# Shaping an antibody Fv against a YgjP-like protein

The starting design is an antibody Fv modelled on a mostly helical patch of the YgjP-like metallopeptidase domain-containing protein from the Parcubacteria group.

Target: MSEIKIILKRVRRSRHLRLSIGADGSVLLTRPFWVSEKAARYFLHTKADWLKAQWQKGRASDDNYFRRGGREDYLRNKEKARALVVPRLDYFNQFYNFKFRRLSIRDQRSRWGSCSRNGGLNFNYRLVFLPPNLADYLIVHELCHLGEFNHSPAFWKLVARTIPDYENRRRLLRKL

Starting design: VH: QVQLQESGPGLVAPSQSLSITCTVSGFSLTKYAVNWVRQPPGKGLEWLGMISQRGEPDYNSALKSRLSISKDNSKSQVFLKMNSLHTDDTARYYCARFNKGSMDYWGQGTTLTVSS VL: DIVLTQSPASLSASVGETVTITCRASGNIQDFLAWYQQKQGKSPQLLVYYADKLADGVPSRFSGSGSGTQYSLKINSLQPDDFGSYYCQHATPPYQTFGGGTKLEIK

In silico complex, binder last:
Amino acid sequence: MSEIKIILKRVRRSRHLRLSIGADGSVLLTRPFWVSEKAARYFLHTKADWLKAQWQKGRASDDNYFRRGGREDYLRNKEKARALVVPRLDYFNQFYNFKFRRLSIRDQRSRWGSCSRNGGLNFNYRLVFLPPNLADYLIVHELCHLGEFNHSPAFWKLVARTIPDYENRRRLLRKL
Amino acid sequence: QVQLQESGPGLVAPSQSLSITCTVSGFSLTKYAVNWVRQPPGKGLEWLGMISQRGEPDYNSALKSRLSISKDNSKSQVFLKMNSLHTDDTARYYCARFNKGSMDYWGQGTTLTVSS
Amino acid sequence: DIVLTQSPASLSASVGETVTITCRASGNIQDFLAWYQQKQGKSPQLLVYYADKLADGVPSRFSGSGSGTQYSLKINSLQPDDFGSYYCQHATPPYQTFGGGTKLEIK
């Protein structure tokens, strides 16, 4: 069983202690700057049963990777996700030469990414915690929507041009 | 208007190292990847590697231990280095622009002879 | 890695004939295939990309076709300038590969 990573953070606009589970399974405790670290650690101790229950829920629900995280987790990881996505998107787009208007990193609760009809690409920040080959598949998936909006046979042909094993990667994504 | 031109030493002794420069014009190395391809006399084309627009190289797996590809965007130059040369490395060496999964513009090539 | 097998290795034909060169991939390459022409003593030149799209300036008597693992380059009404070697190519990140080539000679 992996060690639980605990992150303590002071937040300027916070009025109370807040305990949450990050997308990578870390425990984030945010505190107002007037709350001492000692008081925060005592609070964490009093929440041991709640933490155990939340960990058991998350581990039992393999398909609900998106329920973890939150605004503070997103803000902490947004730039890491951008630093991953931009170079990989540019690399794969050499094989397609599609044009897009903008790229955004989002905290979506139901999907890994999206592509708007006007060329906007959106990616869930949580992909930064995936194995690289799965993140690559998701990046190529949204990139290929610039050529085929619907999930038609033509769309999957586009995906397969750079990710020929995309079906296996989709299967692996479900096992996370 | 798009042009690529290779320059290299011509003749090199076995076990020495090769350095070939590809100078490009009419496009930016920050927008297009560039490939290296060689052709031994009387034989077919062999892909050596590619450098992405962001400067990350991919290599032919059989030659990876001896190859290094780099570039200087400000000089519009791509560099191929190869160590531990054999007579089998005698070939014409090309650089080519990568676009949409293919090589749409090629240099004229430069011949390398590896001989004692 | 994908292996590309071209056939025939060499071909003799007369001006005005129609010829077909084939390229077989060891796995499905989803039409992501290019064709190059190399005249004696010259650099390769792109003819076709995405299996059937002509590169700029290529005469319409050249055509590419195929799907899956089987691809062809057809040259209608051969001209004297068409003799030389032809190569197919595929790129699957992070690797690329060429077919072994087909030499087209004048009969």

Every structure and binding verdict here is computed, not measured. H: and L: mark the binder's heavy and light chains, each numbered sequentially, and target residues have no prefix.

H:A33, H:Q53 and H:F98 surround Q94, while L:P93 rests against Y91, F92, F95 and T162. Salt bridges join H:R54 to D90 and L:D31 to K157. Each round is judged against the best design so far, called the parent sequence.

## CDR-L3 beside the target's aromatic rings

Problem 1. L:P94 only grazes Y91. What does L:P94G do?

Solution. It is predicted to strengthen binding and joins the parent sequence. The glycine backbone hydrogen-bonds to Y91, although L:T92 loses contact with P164. Removing proline frees a backbone NH and loosens the loop, either of which could permit the bond.

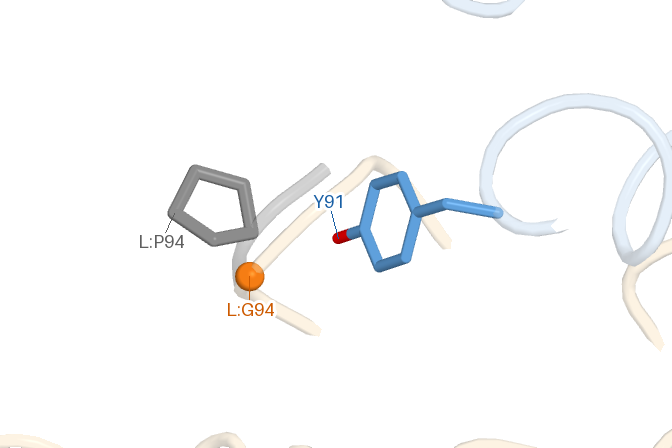
L:P94G beside Y91, with the old side chain gray, the new residue orange and the target blue. Only one of the repeated predictions is pictured each time, with dashes for its possible hydrogen bonds; the discussion ignores those that don't recur across predictions.

Problem 2. L:A91 lightly touches F95. How does L:A91F fare?

Solution. It is expected to reduce affinity sharply and is dropped. No reliable binding arrangement emerges, so crowding by the added ring is only a guess.

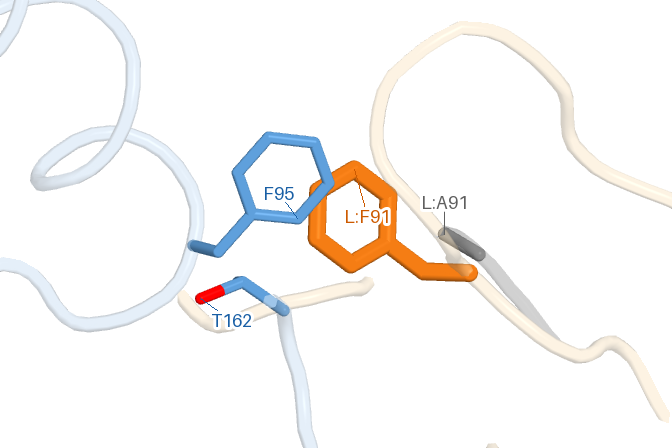
L:A91F laid onto the earlier design's pose, near F95 and T162.

## Around Q94 and K157

Problem 3. H:S52 skims Y91 and Q94, and L:D31 lies against K157 in a salt bridge. What follows from H:S52T with L:D31N?

Solution. The pair is predicted to impair binding, so the parent sequence stands. H:T52 contacts Y91, and H:Q53 trades its backbone hydrogen bond to Q94 for a side-chain one. Neutral L:N31 makes no lasting contact. The lost charge pairing may be responsible, but neither replacement is tested alone.

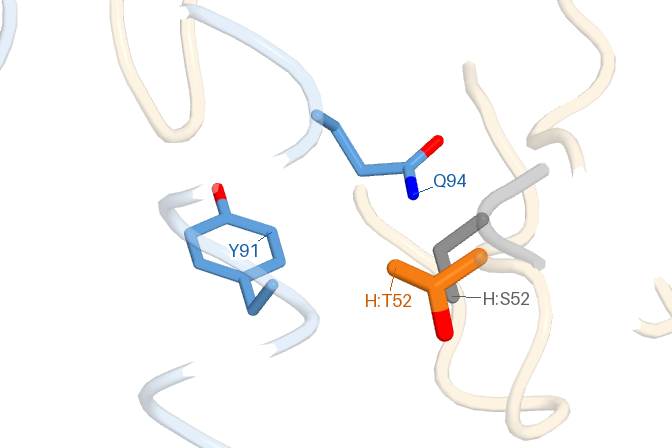
H:S52T beside Y91 and Q94.

Problem 4. H:F98 lies against Q94 and F95. What happens with H:F98L?

Solution. This replacement is predicted to weaken binding and is set aside. Leucine reaches F95 but not Q94, and H:Q53 gains a hydrogen bond to the D90 backbone. The flat ring probably spans both neighbours better.

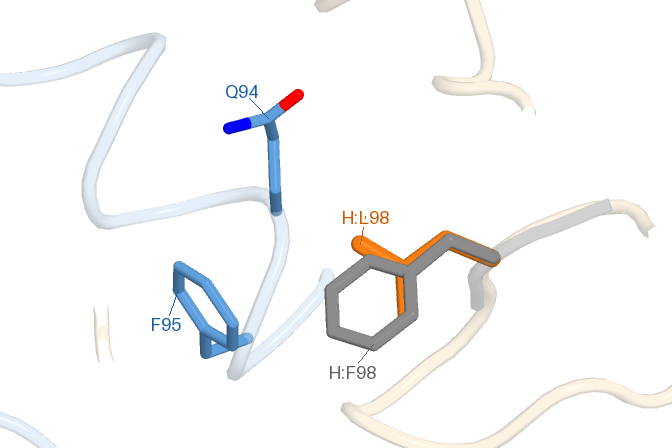
H:F98L with Q94 and F95.

Problem 5. H:Q53 meets Q94 through packing and a backbone hydrogen bond, and L:Q30 touches K157 and A160. What do H:Q53P and L:Q30H do together?

Solution. They are expected to enhance affinity, and both carry forward. H:P53 still touches Q94, and L:H30 touches A160. H:K31 and H:A33 gain backbone hydrogen bonds to Q94, with H:A33 also packing there. Proline may settle the heavy-chain loops around Q94, though this round cannot divide the credit.

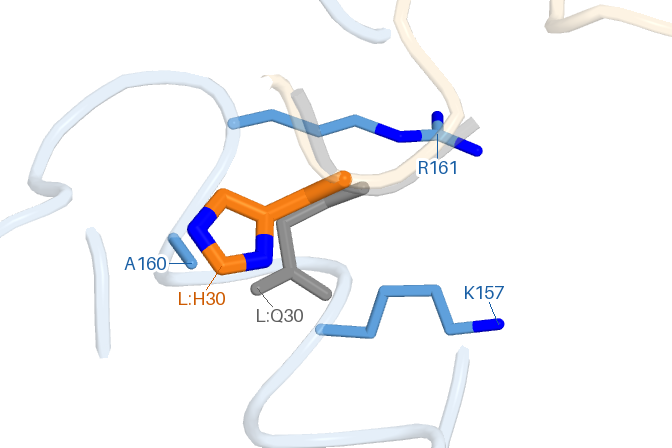
L:Q30H near K157, A160 and R161.

## F95 and the neighbouring helix

Problem 6. L:P93 nestles among Y91, F92, F95 and T162. What is the effect of L:P93V?

Solution. Valine is predicted to weaken binding, so proline stays. The same four contacts remain, and H:K100 gains a backbone hydrogen bond to N97. However, H:K31 and H:A33 lose theirs to Q94, and H:D58 stops packing against Y91. Proline's rigidity may help position the wider interface.

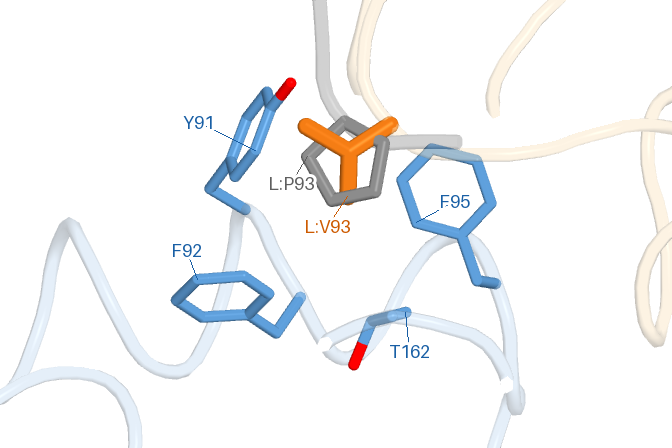
L:P93V among Y91, F92, F95 and T162.

Problem 7. L:D31 pairs with K157, and L:P93 contacts Y91, F92, F95 and T162. What about L:D31E with L:P93L?

Solution. The combination is predicted to impair binding severely and is discarded. Both residues keep their partners, and H:K100 again bonds to N97, but Q94 loses its hydrogen bonds to H:K31 and H:A33 and its packing with H:P53. The resemblance to round 6 points to losing proline, without clearing glutamate.

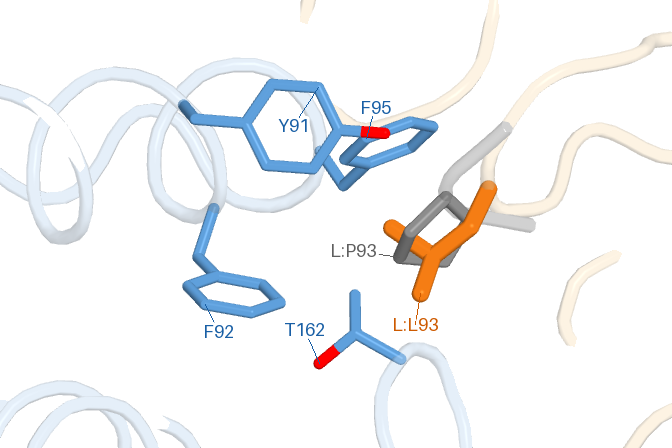
L:P93L among Y91, F92, F95 and T162.

Problem 8. H:F98 contacts Q94 and F95. How does H:F98Y compare?

Solution. It is expected to reduce affinity greatly, and phenylalanine remains. The variant cannot be placed on the target with confidence. Perhaps the added hydroxyl finds neither room nor a polar partner.

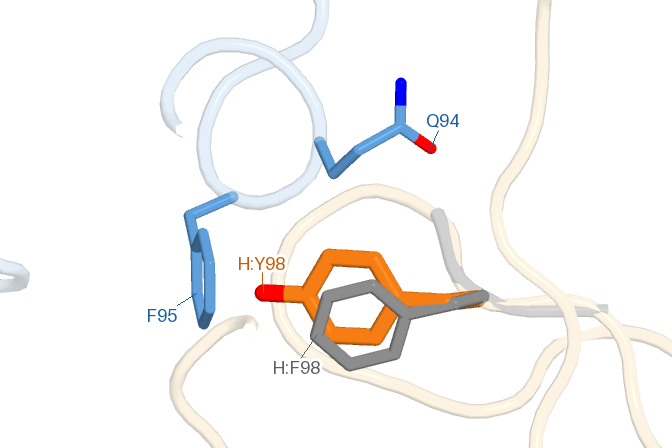
H:F98Y laid onto the earlier design's pose, beside Q94 and F95.

Problem 9. L:F32 leans on F95 and R161. What does L:F32M change?

Solution. Methionine is predicted to improve binding and enters the parent sequence. It keeps both contacts, and L:H30 now reaches P164. A flexible hydrophobic side chain may fit here more comfortably than a rigid ring.

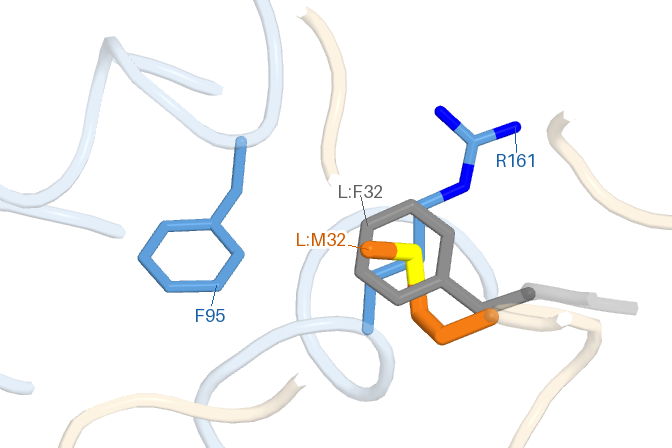
L:F32M with F95 and R161.

Problem 10. L:H30 touches A160 and P164. What comes of reverting it with L:H30Q?

Solution. Predicted binding is essentially unchanged, and the parent sequence keeps histidine. Glutamine touches only A160, so the P164 contact seems dispensable. This also suggests that H:Q53P supplies most of the gain in round 5.

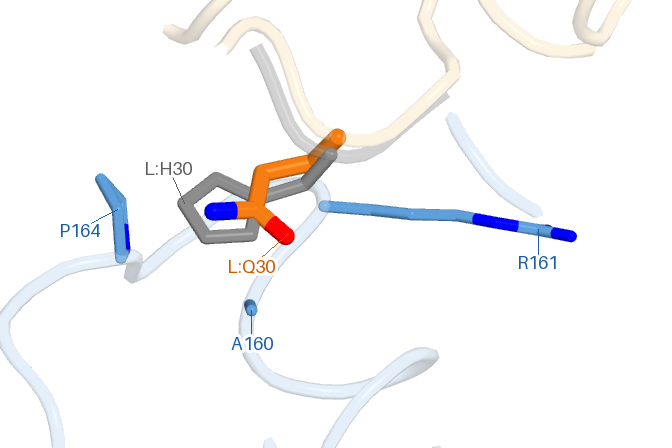
L:H30Q near A160, R161 and P164.

## From Y91 to N97

Problem 11. H:F98 spans Q94 and F95, and L:A91 grazes F95. What results from H:F98L with L:A91T?

Solution. The pair is expected to reduce affinity and is not kept. Leucine again misses Q94, and threonine hardly engages F95. H:E56 gains a salt bridge to R88, but L:P93 leaves F92, and the hydrogen bonds from H:N99 to N97 and L:G94 to Y91 disappear. Given round 4, leucine probably contributes, while threonine's share is unclear.

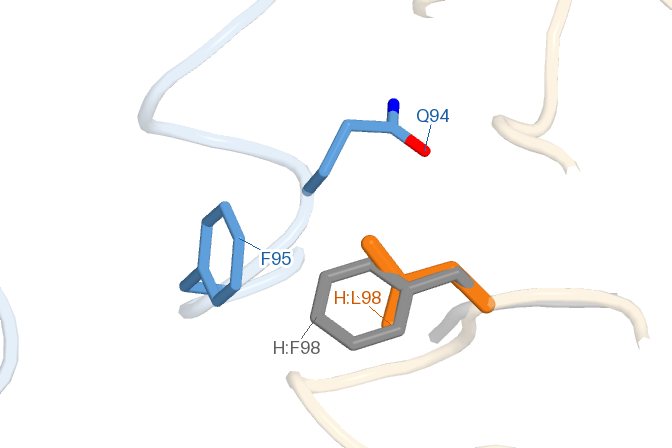
H:F98L beside Q94 and F95.

Problem 12. H:D58 rests on Y91 and hydrogen-bonds to it, while H:N99 hydrogen-bonds to N97. How do H:D58L and H:N99L fare?

Solution. Together they are predicted to weaken binding, leaving the parent sequence in place. H:L58 scarcely reaches Y91, H:L99 lies against N97, and H:G101 loses its backbone bond with Q94. Leucine side chains cannot hydrogen-bond, which likely matters at one or both sites.

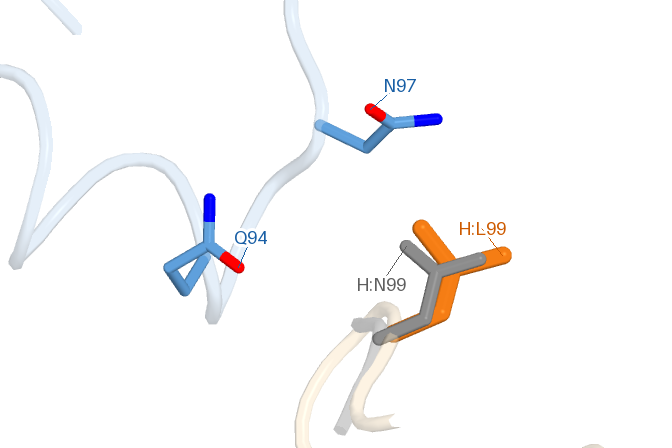
H:N99L near Q94 and N97.

Problem 13. H:A33 sits against Q94 and makes a backbone hydrogen bond to it. What does H:A33V do?

Solution. It is predicted to impair binding severely and is rejected. Valine preserves both interactions, while H:N99 loses its bond to N97. The contacts do not explain so large an effect, though a branched side chain might crowd Q94.

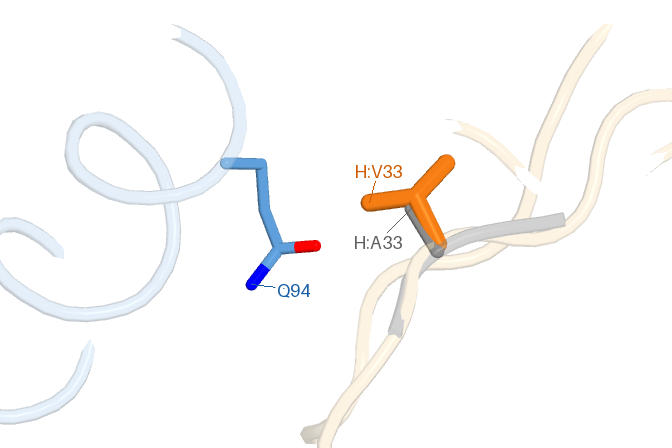
H:A33V beside Q94.

Problem 14. H:Y32 makes only glancing contact with Q94. What happens with H:Y32R?

Solution. Expected affinity stays about level, and tyrosine is retained. Arginine merely brushes Q94 and N97, so neither side chain appears to contribute much.

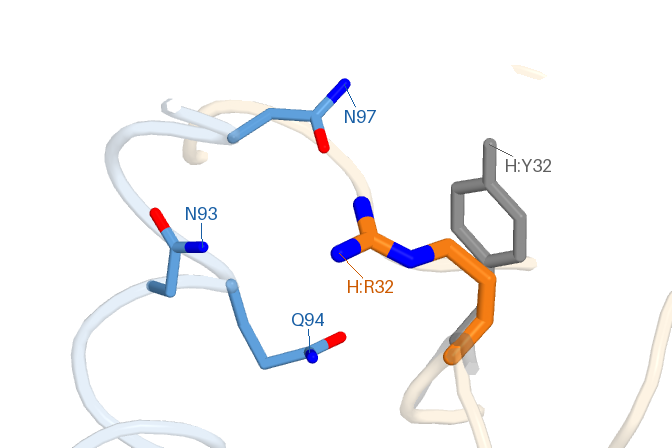
H:Y32R near N93, Q94 and N97.

Problem 15. H:M50 lies against Y91, and L:A91 skims F95. What follows from H:M50V with L:A91P?

Solution. The pair is predicted to weaken binding greatly and is dropped. L:P91 packs against F95 and L:D31 against K157, but H:V50 has no stable contact. Also lost are the H:D58 hydrogen bond to Y91 and, at Q94, the H:K31 bond and H:A33 packing. Valine may be too short, proline may distort its loop, or both.

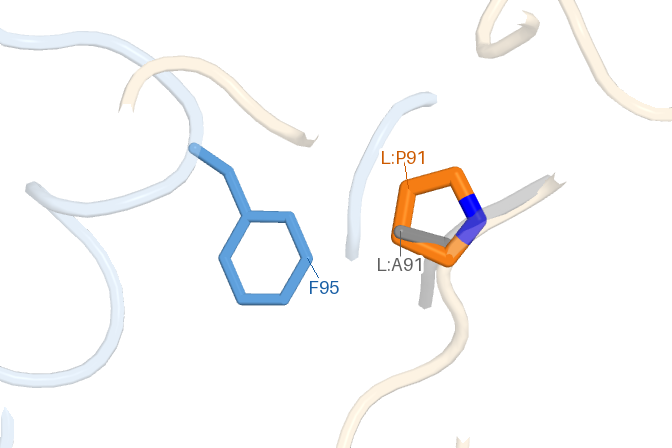
L:A91P beside F95.

## The whole interface

The best design combines H:Q53P, L:Q30H, L:F32M and L:P94G. Its interface is modelled with confidence, and it is predicted to bind far more strongly than the starting design.

Final design: VH: QVQLQESGPGLVAPSQSLSITCTVSGFSLTKYAVNWVRQPPGKGLEWLGMISPRGEPDYNSALKSRLSISKDNSKSQVFLKMNSLHTDDTARYYCARFNKGSMDYWGQGTTLTVSS VL: DIVLTQSPASLSASVGETVTITCRASGNIHDMLAWYQQKQGKSPQLLVYYADKLADGVPSRFSGSGSGTQYSLKINSLQPDDFGSYYCQHATPGYQTFGGGTKLEIK

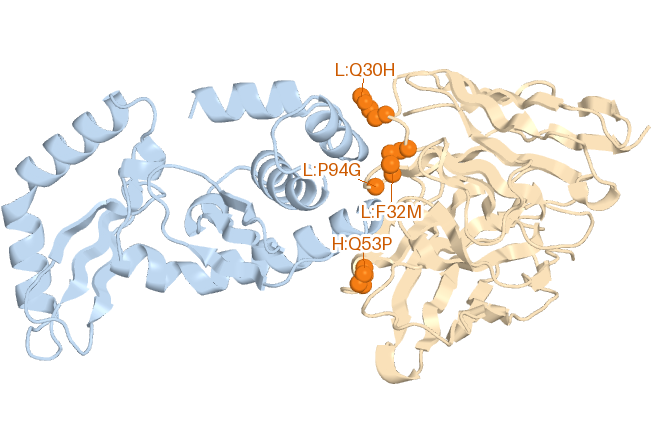
The final complex, with the target pale blue, the binder pale orange and side chains that differ from the start as orange spheres.

The predictions favor a close fit around Y91, Q94 and F95. At Q94, that means small H:A33, rigid H:P53 and backbone hydrogen bonds from CDR-H1 and CDR-H3, with the plain aromatic ring of H:F98 reaching across to F95. The target's aromatic patch suits proline at L:93, glycine at L:94 and methionine at L:32.

Evidence from paired replacements is less direct, but it supports a long hydrophobic side chain at H:50, hydrogen-bonding ones at H:58 and H:99, and an acidic one at L:31 facing K157. The salt bridge from H:R54 to D90 remains but is untested. H:32 and L:30 tolerate the alternatives tried.

The predictions argue against enlarging H:A33 or L:A91, changing H:F98 to leucine or tyrosine, and trading L:P93 for a branched side chain, even where the immediate contacts survive.